# Fitting a nanobody to an isochorismatase-like protein

The target, an isochorismatase-like domain-containing protein from Nostocaceae, presents a site where charged side chains, hydrophobic side chains and polar backbone lie close together. A binder must cover this mixed surface while replacing the hydrogen bonds that water supplies. Every effect described here comes from scoring a computed structure of the interface, and none has been confirmed by experiment.

Target sequence: MSEILLVVDMQNGFMPNKCRHIIPTVIKLIERFLEAGKLVEFTKFINTADSNYVKLIHWSSLIREPETSIIDELQPYIHNIFDKPYYSAFTENFSSFILINQISKIYLCGVETDSCIFKTAIDSFERGIEPVIIEDACFSAGGQQAHDAGIFLLKRNIGKNQIQMSNQILENIS

Starting nanobody: QVQLVESGGGLVQAEGSLRLSCLVSGDVSNVILWGWYRQAPGKQREFVARILFNGKIKYADSVRGRFTISKDNSKKTLYLQMGSLQPEDTAVYYCRLRSRGDYWGQGTQVTVSS

Predicted starting complex, target first:
């Protein structure tokens, strides 16, 4: 039974402003999980011109580089990236990785609390895989209100004990 | 195929010194972490020291100031210089290399007598 840290969508197109304060905490988590011999994996959201994000939300970011690239600060830690065209990390490739490695728990950090993090956590929950949200290592380009709404709904839908702070994780991961 | 082979373990008196070596063979690129870990009988394997790709070094609190980790890229060798050894340092010491894969050595016994 293995555990992973999933670093969600820490891409240039999400980082020009509100979300950058989580970067130091995300790095600490990556380094601690690596030190402990745990898996660390990354996702990338890749938008397209014909997507519902463009059509329905009128949001056309993250279609091409450099917006889609994971931020420079994290590049040295990356060996595998799971591309996804939607909110959830659970693509065929990621789902196969989860099954092959017998992953029973996913620690989530990155962006956005109220969208990709949220949907991935719900999908993990429904698949019988414990999702743990590292609250102070997540944020939303929608700002504090969007982040707080995401956390509120996550507590309700996956359990309040699944919402944890980075210091708790850093002290207890082994 | 990547292989890690530790050497330099043995019996040493308290307050003594040892230098562990870990020879890396095979084609290893894009290494994130070089590390030393240890496991005492009946205990879980624990972190000792590591070097990250950017040269940042970290030690477990129990060995800080006594142990020094280093590597020699030309010799493909990771080192652990252990000084001021105490009986509680007795363990099997493993070297580790994390890249695309996660590679561990077979271990070398270090025994510190009082």
């Amino acid at each position: 039974m293995s555990e992973i840290l999933l670093v969600v969508d820490m891409q240039n197109g999400f980082m020009p402003n509100k979300c950058r304060h989580i970067i130091p905490t995300v790095i600490k988590l990556i380094e601690r999980f690596l030190e402990a011999g745990k898996l660390v994996e990354f996702t990338k959201f890749i938008n397209t011109a014909d997507s519902n994000y463009v059509k329905l939300i009128h949001w056309s970011s993250l279609i091409r580089e450099p917006e889609t690239s994971i931020i420079d600060e994290l590049q040295p830690y990356i060996h595998n990236i799971f591309d996804k065209p939607y909110y959830s990390a659970f693509t065929e490739n990621f789902s196969s990785f989860i099954l092959i490695n017998q992953i029973s728990k996913i620690y989530l950090c990155g962006v956005e609390t109220d969208s990709c993090i949220f949907k991935t956590a719900i999908d993990s929950f429904e698949r019988g895989i414990e999702p743990v949200i590292i609250e102070d290592a997540c944020f939303s380009a929608g700002g504090q209100q969007a982040h707080d709404a995401g956390i509120f709904l996550l507590k309700r839908n996956i359990g309040k004990n699944q919402i944890q702070m980075s210091n708790q994780i850093l002290e207890n991961i082994s | 195929q990547v292989q890690l082979v530790e050497s330099g373990g043995g019996l040493v008196q308290a307050e003594g010194s040892l230098r562990l070596s870990c020879l890396v063979s095979g084609d290893v690129s894009n290494v994130i972490l070089w590390g030393w870990y240890r496991q005492a009988p009946g205990k879980q394997r624990e972190f000792v020291a590591r070097i990250l790709f950017n040269g940042k070094i970290k030690y477990a609190d129990s060995v800080r100031g006594r142990f020094t980790i280093s590597k020699d890229n030309s010799k493909k060798t990771l080192y652990l210089q252990m000084g001021s050894l105490q009986p509680e340092d007795t363990a099997v010491y493993y070297c580790r290399l994390r890249s695309r894969g996660d590679y561990w050595g077979q271990g070398t016994q270090v025994t510190v007598s009082s």

Numbering is sequential along each chain rather than by an antibody scheme. Each candidate is compared with the parent sequence, the best design so far. The starting nanobody has no reliably modelled binding position.

## 1. K56→Y

What follows from K56→Y in the binder's CDR2?

Prediction: The candidate scores below the parent sequence and is dropped. Neither docks reliably, so contacts cannot explain the difference.

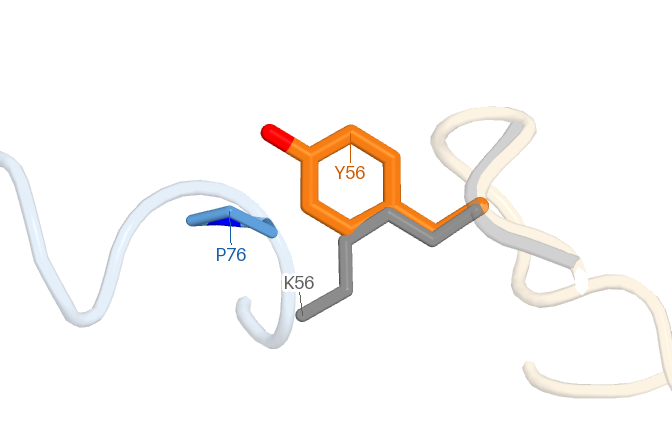
K56→Y near target P76, with the old side chain gray, the new one orange and target residues blue. The close-ups each come from a single predicted structure, whose polar contacts are dashed; the discussion ignores those that don't recur across predictions.

## 2. I32→L/R96→Y

How does I32→L/R96→Y, spanning CDR1 and CDR3, fare?

Prediction: Predicted affinity is lower, and both replacements are discarded. The binder's placement stays uncertain, and their effects cannot be separated.

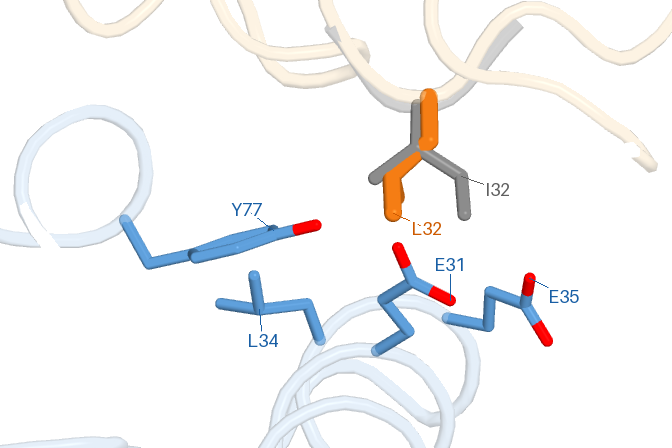
I32→L with target E31, L34, E35 and Y77.

## 3. R50→Y

What does R50→Y do in CDR2?

Prediction: It scores above the parent sequence and is carried forward. A credible complex now appears, with binder Y50 against target E35. The ring may offer a better packing surface for this helix residue than flexible arginine does.

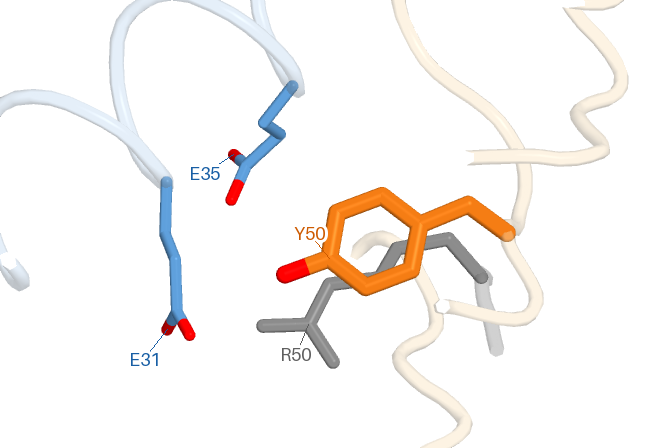
R50→Y with target E31 and E35.

## 4. D102→S

What is the effect of D102→S in CDR3?

Prediction: Predicted affinity is much lower, so D102 stays. The aspartate only grazes target G37 and L39, yet with serine the model cannot place the binder dependably. Such light contacts do not explain the loss.

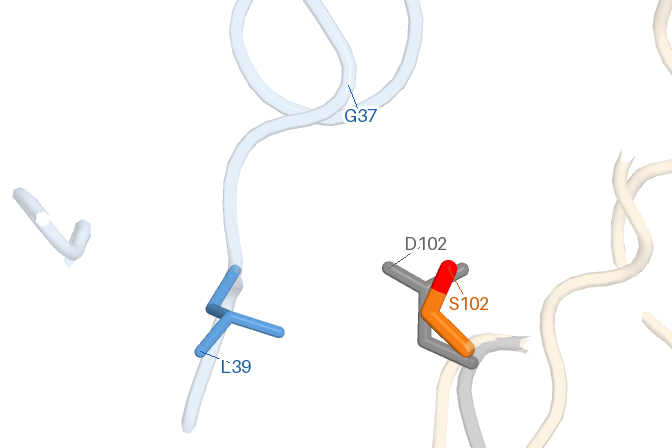
D102→S overlaid on the parent complex, with target G37 and L39.

## 5. Y50→K/L52→F

How does CDR2 respond to Y50→K/L52→F?

Prediction: The pair scores far below the parent sequence and is dropped. Binder Y50 and L52 lie against target E35 and E31, whereas the candidate has no settled position. Losing one ring, adding another, or both could be responsible.

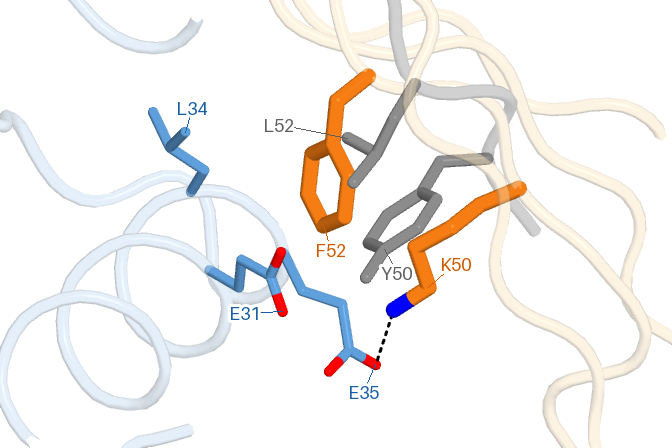
Y50→K/L52→F with target E31, L34 and E35.

## 6. S99→A

Does S99→A in CDR3 matter?

Prediction: The two designs score about level, and the parent sequence stands. Either residue just brushes target H79, suggesting that the serine hydroxyl contributes little.

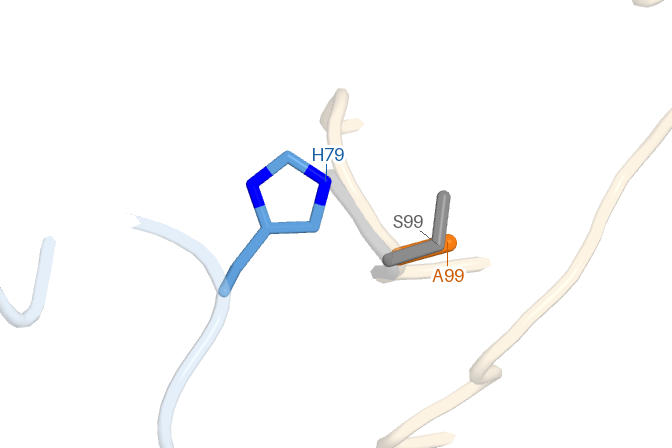
S99→A with target H79.

## 7. S99→N

And S99→N at the same position?

Prediction: Predicted affinity is lower, so serine remains. Asparagine keeps the same faint contact with target H79, which leaves the decline unexplained. This part of the loop may prefer a smaller residue.

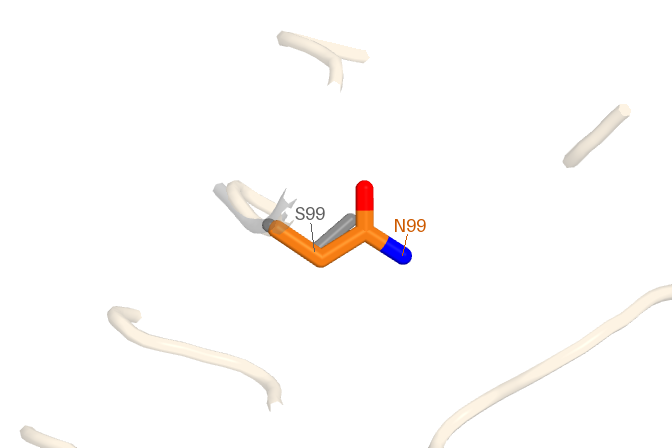
S99→N, with no target residue close enough to be drawn.

## 8. R98→L

What comes of R98→L in CDR3?

Prediction: The candidate scores far above the parent sequence and takes its place. Binder R98 forms a salt bridge with target E41 and both hydrogen-bonds to and rests on H79. Leucine gives up those polar bonds but packs against target L34 and H79, while binder R100 gains a backbone hydrogen bond to H79. Hydrophobic cover seems to be worth more here than the charge pair.

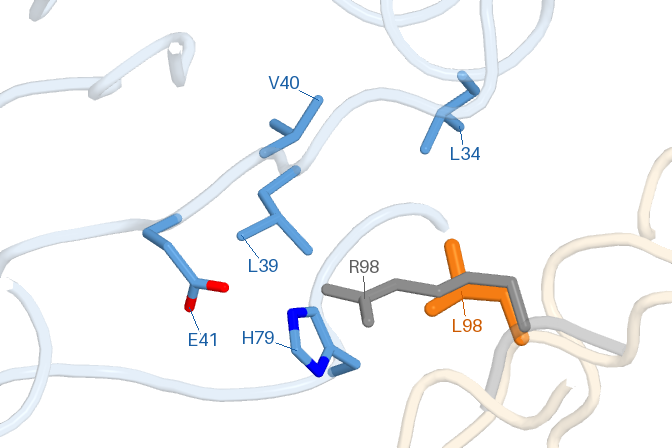
R98→L with target L34, L39, V40, E41 and H79.

## 9. L52→I

How does the isomer swap L52→I in CDR2 turn out?

Prediction: Predicted affinity is far lower, and leucine is retained. Binder L52 sits against target E31, but the isoleucine version has no dependable docking. Since size and hydrophobicity hardly change, branching nearer the backbone may spoil the fit.

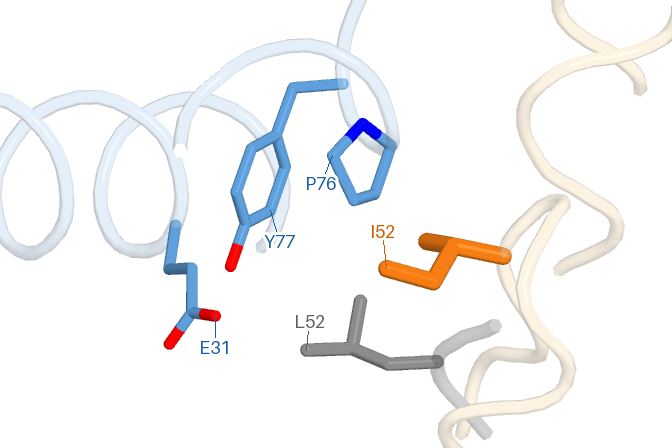
L52→I with target E31, P76 and Y77.

## 10. L98→Y/S99→A

What happens with L98→Y/S99→A in CDR3?

Prediction: This pair scores above the parent sequence, and both replacements are kept. Binder Y98 retains leucine's packing on target L34 and H79, extends it to L39, and hydrogen-bonds to the V40 backbone. Binder position 99 goes from brushing H79 to a backbone hydrogen bond with it. Tyrosine plausibly helps by combining a ring with a polar tip, but although S99→A alone is neutral in candidate 6, it may contribute here.

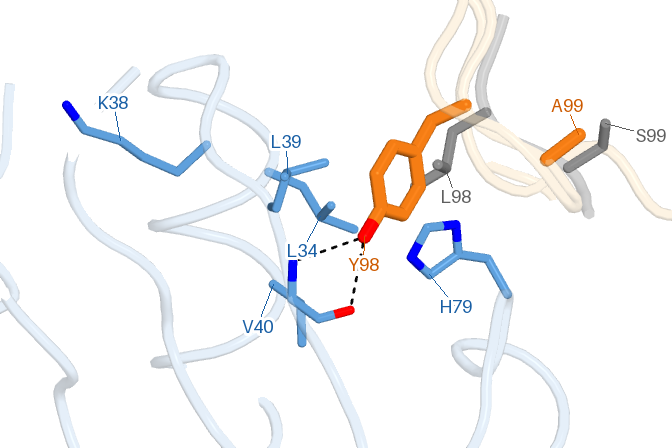
L98→Y/S99→A with target L34, K38, L39, V40 and H79.

## 11. D102→S

What does D102→S do in the current CDR3?

Prediction: It scores far below the parent sequence and is discarded. Binder D102 now packs against target L39, while serine only skims G37, L39 and N101 of the target. The backbone hydrogen bond from binder R100 to target H79 also disappears. Aspartate may help hold the loop in shape, which would fit candidate 4 too.

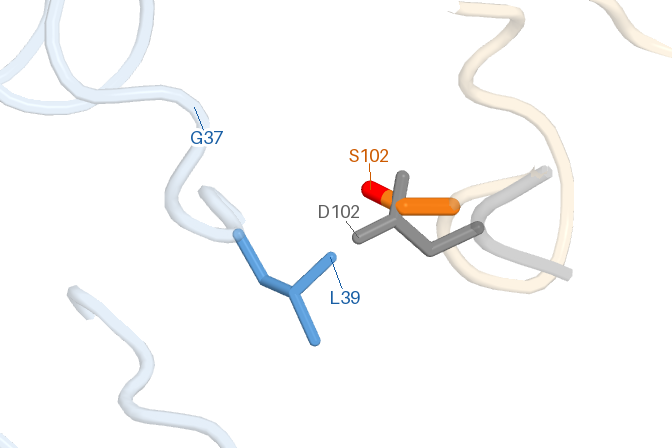
D102→S with target G37 and L39, the parent overlaid on the candidate complex.

## 12. L33→G/R96→Y

Where does L33→G/R96→Y, in CDR1 and CDR3, lead?

Prediction: Predicted affinity is much lower, so neither is kept. Binder L33 covers target L34, and binder R96 lies against G37 while hydrogen-bonding to the backbone of L34 and K38. The candidate cannot be placed with confidence. Glycine removes packing surface and tyrosine lacks arginine's multiple hydrogen-bond donors, so either could be costly.

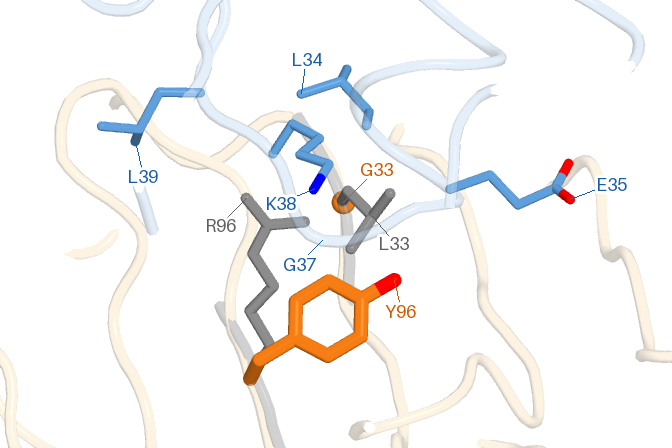
L33→G/R96→Y overlaid on the parent complex, with target L34, E35, G37, K38 and L39.

## 13. Y98→S

How does Y98→S in CDR3 compare?

Prediction: Serine scores far below tyrosine, which stays. Packing on target L34, L39 and H79 dwindles to light contact with L34 and H79. The hydrogen bond to target V40 is lost, as is the one between binder R100 and target H79. A hydroxyl apparently needs the ring's reach and bulk to be useful here.

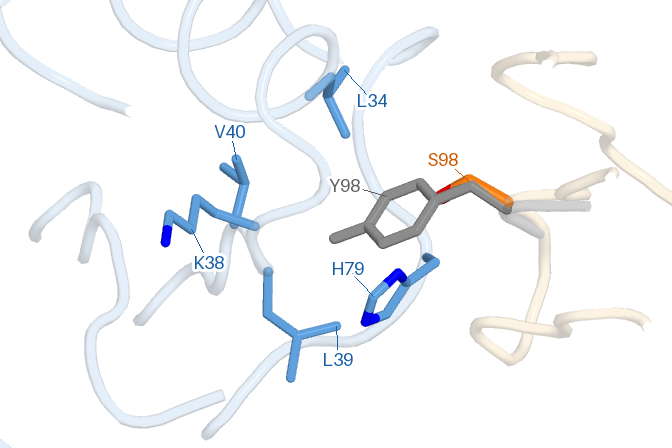
Y98→S with target L34, K38, L39, V40 and H79.

## 14. F53→L

What results from F53→L in CDR2?

Prediction: Predicted affinity is lower, and F53 remains. Phenylalanine rests on target P76 and Y77, but leucine reaches only P76. Elsewhere, binder N30 gains packing and a hydrogen bond at target H79, and binder I32 meets target L34. Hydrogen bonds from binder Y37 to target E35 and binder R100 to target H79 are lost. The ring may therefore help set the binder's overall position.

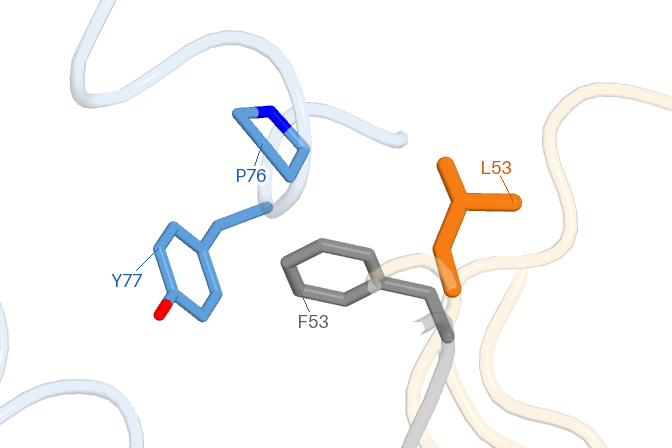
F53→L with target P76 and Y77.

## 15. F53→H

And F53→H?

Prediction: Histidine scores far below the parent sequence and is dropped. The packing on target P76 and Y77 gives way to an uncertain placement. A smaller, polar ring seems to suit this patch even less than leucine does.

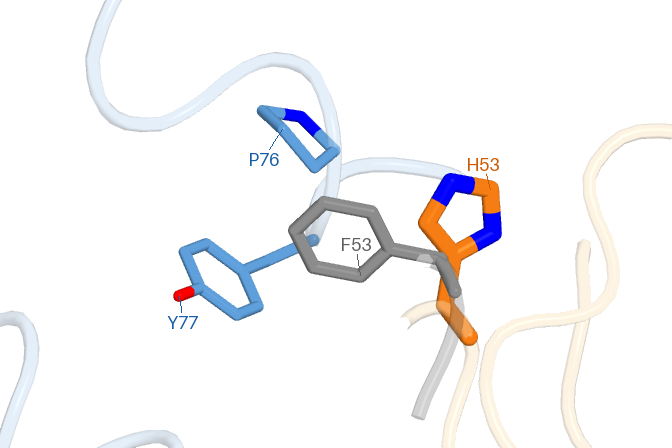
F53→H with target P76 and Y77.

## 16. Y98→G/R100→G

What does Y98→G/R100→G do to CDR3?

Prediction: Predicted affinity is far lower, and the parent sequence stands. No reliable complex remains to show binder Y98's contacts with target L34, L39, V40 and H79, or binder R100's backbone bond to H79. Two glycines remove bulk and probably loosen the loop, though their shares are unknown.

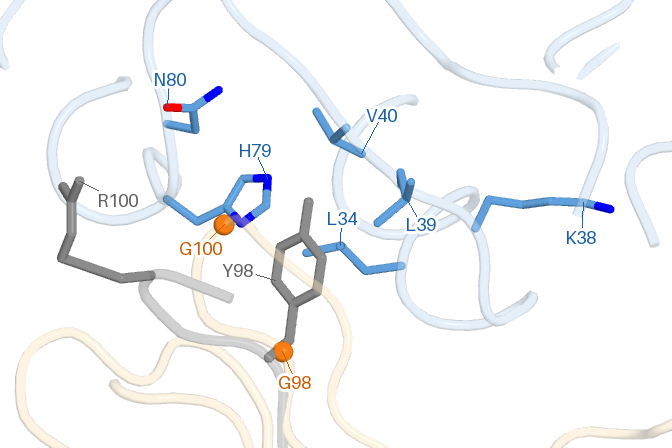
Y98→G/R100→G overlaid on the parent complex, with target L34, K38, L39, V40, H79 and N80.

## 17. L52→K

How does L52→K in CDR2 fare?

Prediction: The candidate scores far below the parent sequence, so leucine stays. Lysine trades packing on target E31 for a salt bridge with it. However, binder K56 loses its own bridge to E31, and binder L33 leaves target L34. The new charge appears to displace an existing partner. Taken with candidate 9, this suggests that leucine's particular shape matters.

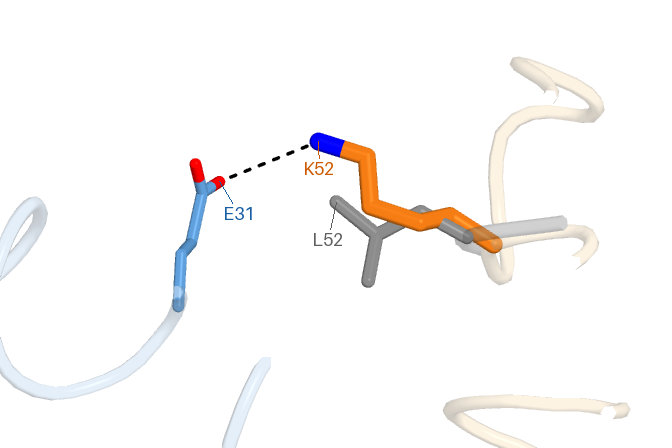
L52→K with target E31.

## 18. K56→Y

What does K56→Y do in the current CDR2?

Prediction: Predicted affinity is much lower, and K56 is retained. Its salt bridge to target E31 becomes a glancing tyrosine contact, and binder L52 no longer packs on E31. Positive charge seems useful at this position, in keeping with candidate 1.

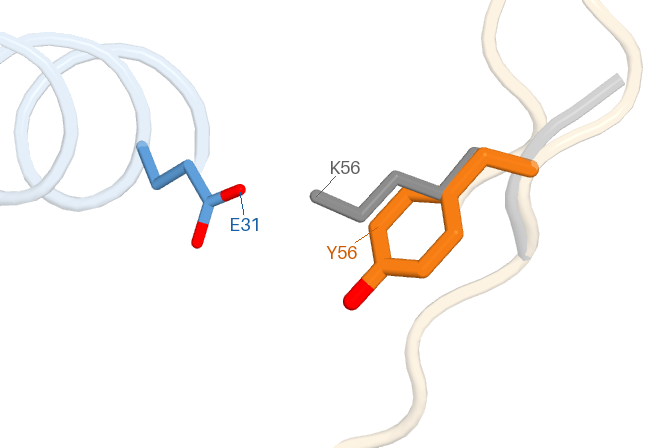
K56→Y with target E31, the parent overlaid on the candidate complex.

## What this target asks of a binder

The best design is candidate 10, which differs from the start by R50→Y/R98→Y/S99→A. It scores far above the starting nanobody and has a confidently modelled interface.

Final nanobody: QVQLVESGGGLVQAEGSLRLSCLVSGDVSNVILWGWYRQAPGKQREFVAYILFNGKIKYADSVRGRFTISKDNSKKTLYLQMGSLQPEDTAVYYCRLYARGDYWGQGTQVTVSS

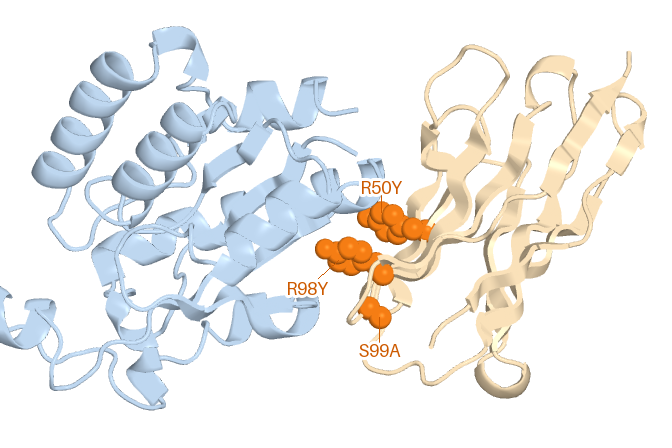
The whole final complex, with the target pale blue, the binder pale orange and side chains that differ from the start as orange spheres.

The predictions favor a large, mostly hydrophobic side chain at binder position 98, covering target L34, L39 and H79, with tyrosine also reaching the V40 backbone. Around it, they favor a small residue at 99, aspartate at 102 and a CDR3 shape that allows backbone hydrogen bonds to H79. Target P76 and Y77 are best served by phenylalanine at binder position 53.

The acidic helix favors both packing and charge, each in its own place: binder L52 and K56 at target E31, and binder Y50 and K58 at E35. Binder I32, L33 and R96 and framework residues Y37, F47 and W104 complete the modelled interface, though neither they nor K58 are tested singly.

The predictions discourage shrinking position 98 or 102, putting a smaller or more polar residue at 53, exchanging L52 even for its isomer, and removing the charge at 56. A salt bridge is a poor trade when it costs nearby packing or displaces another.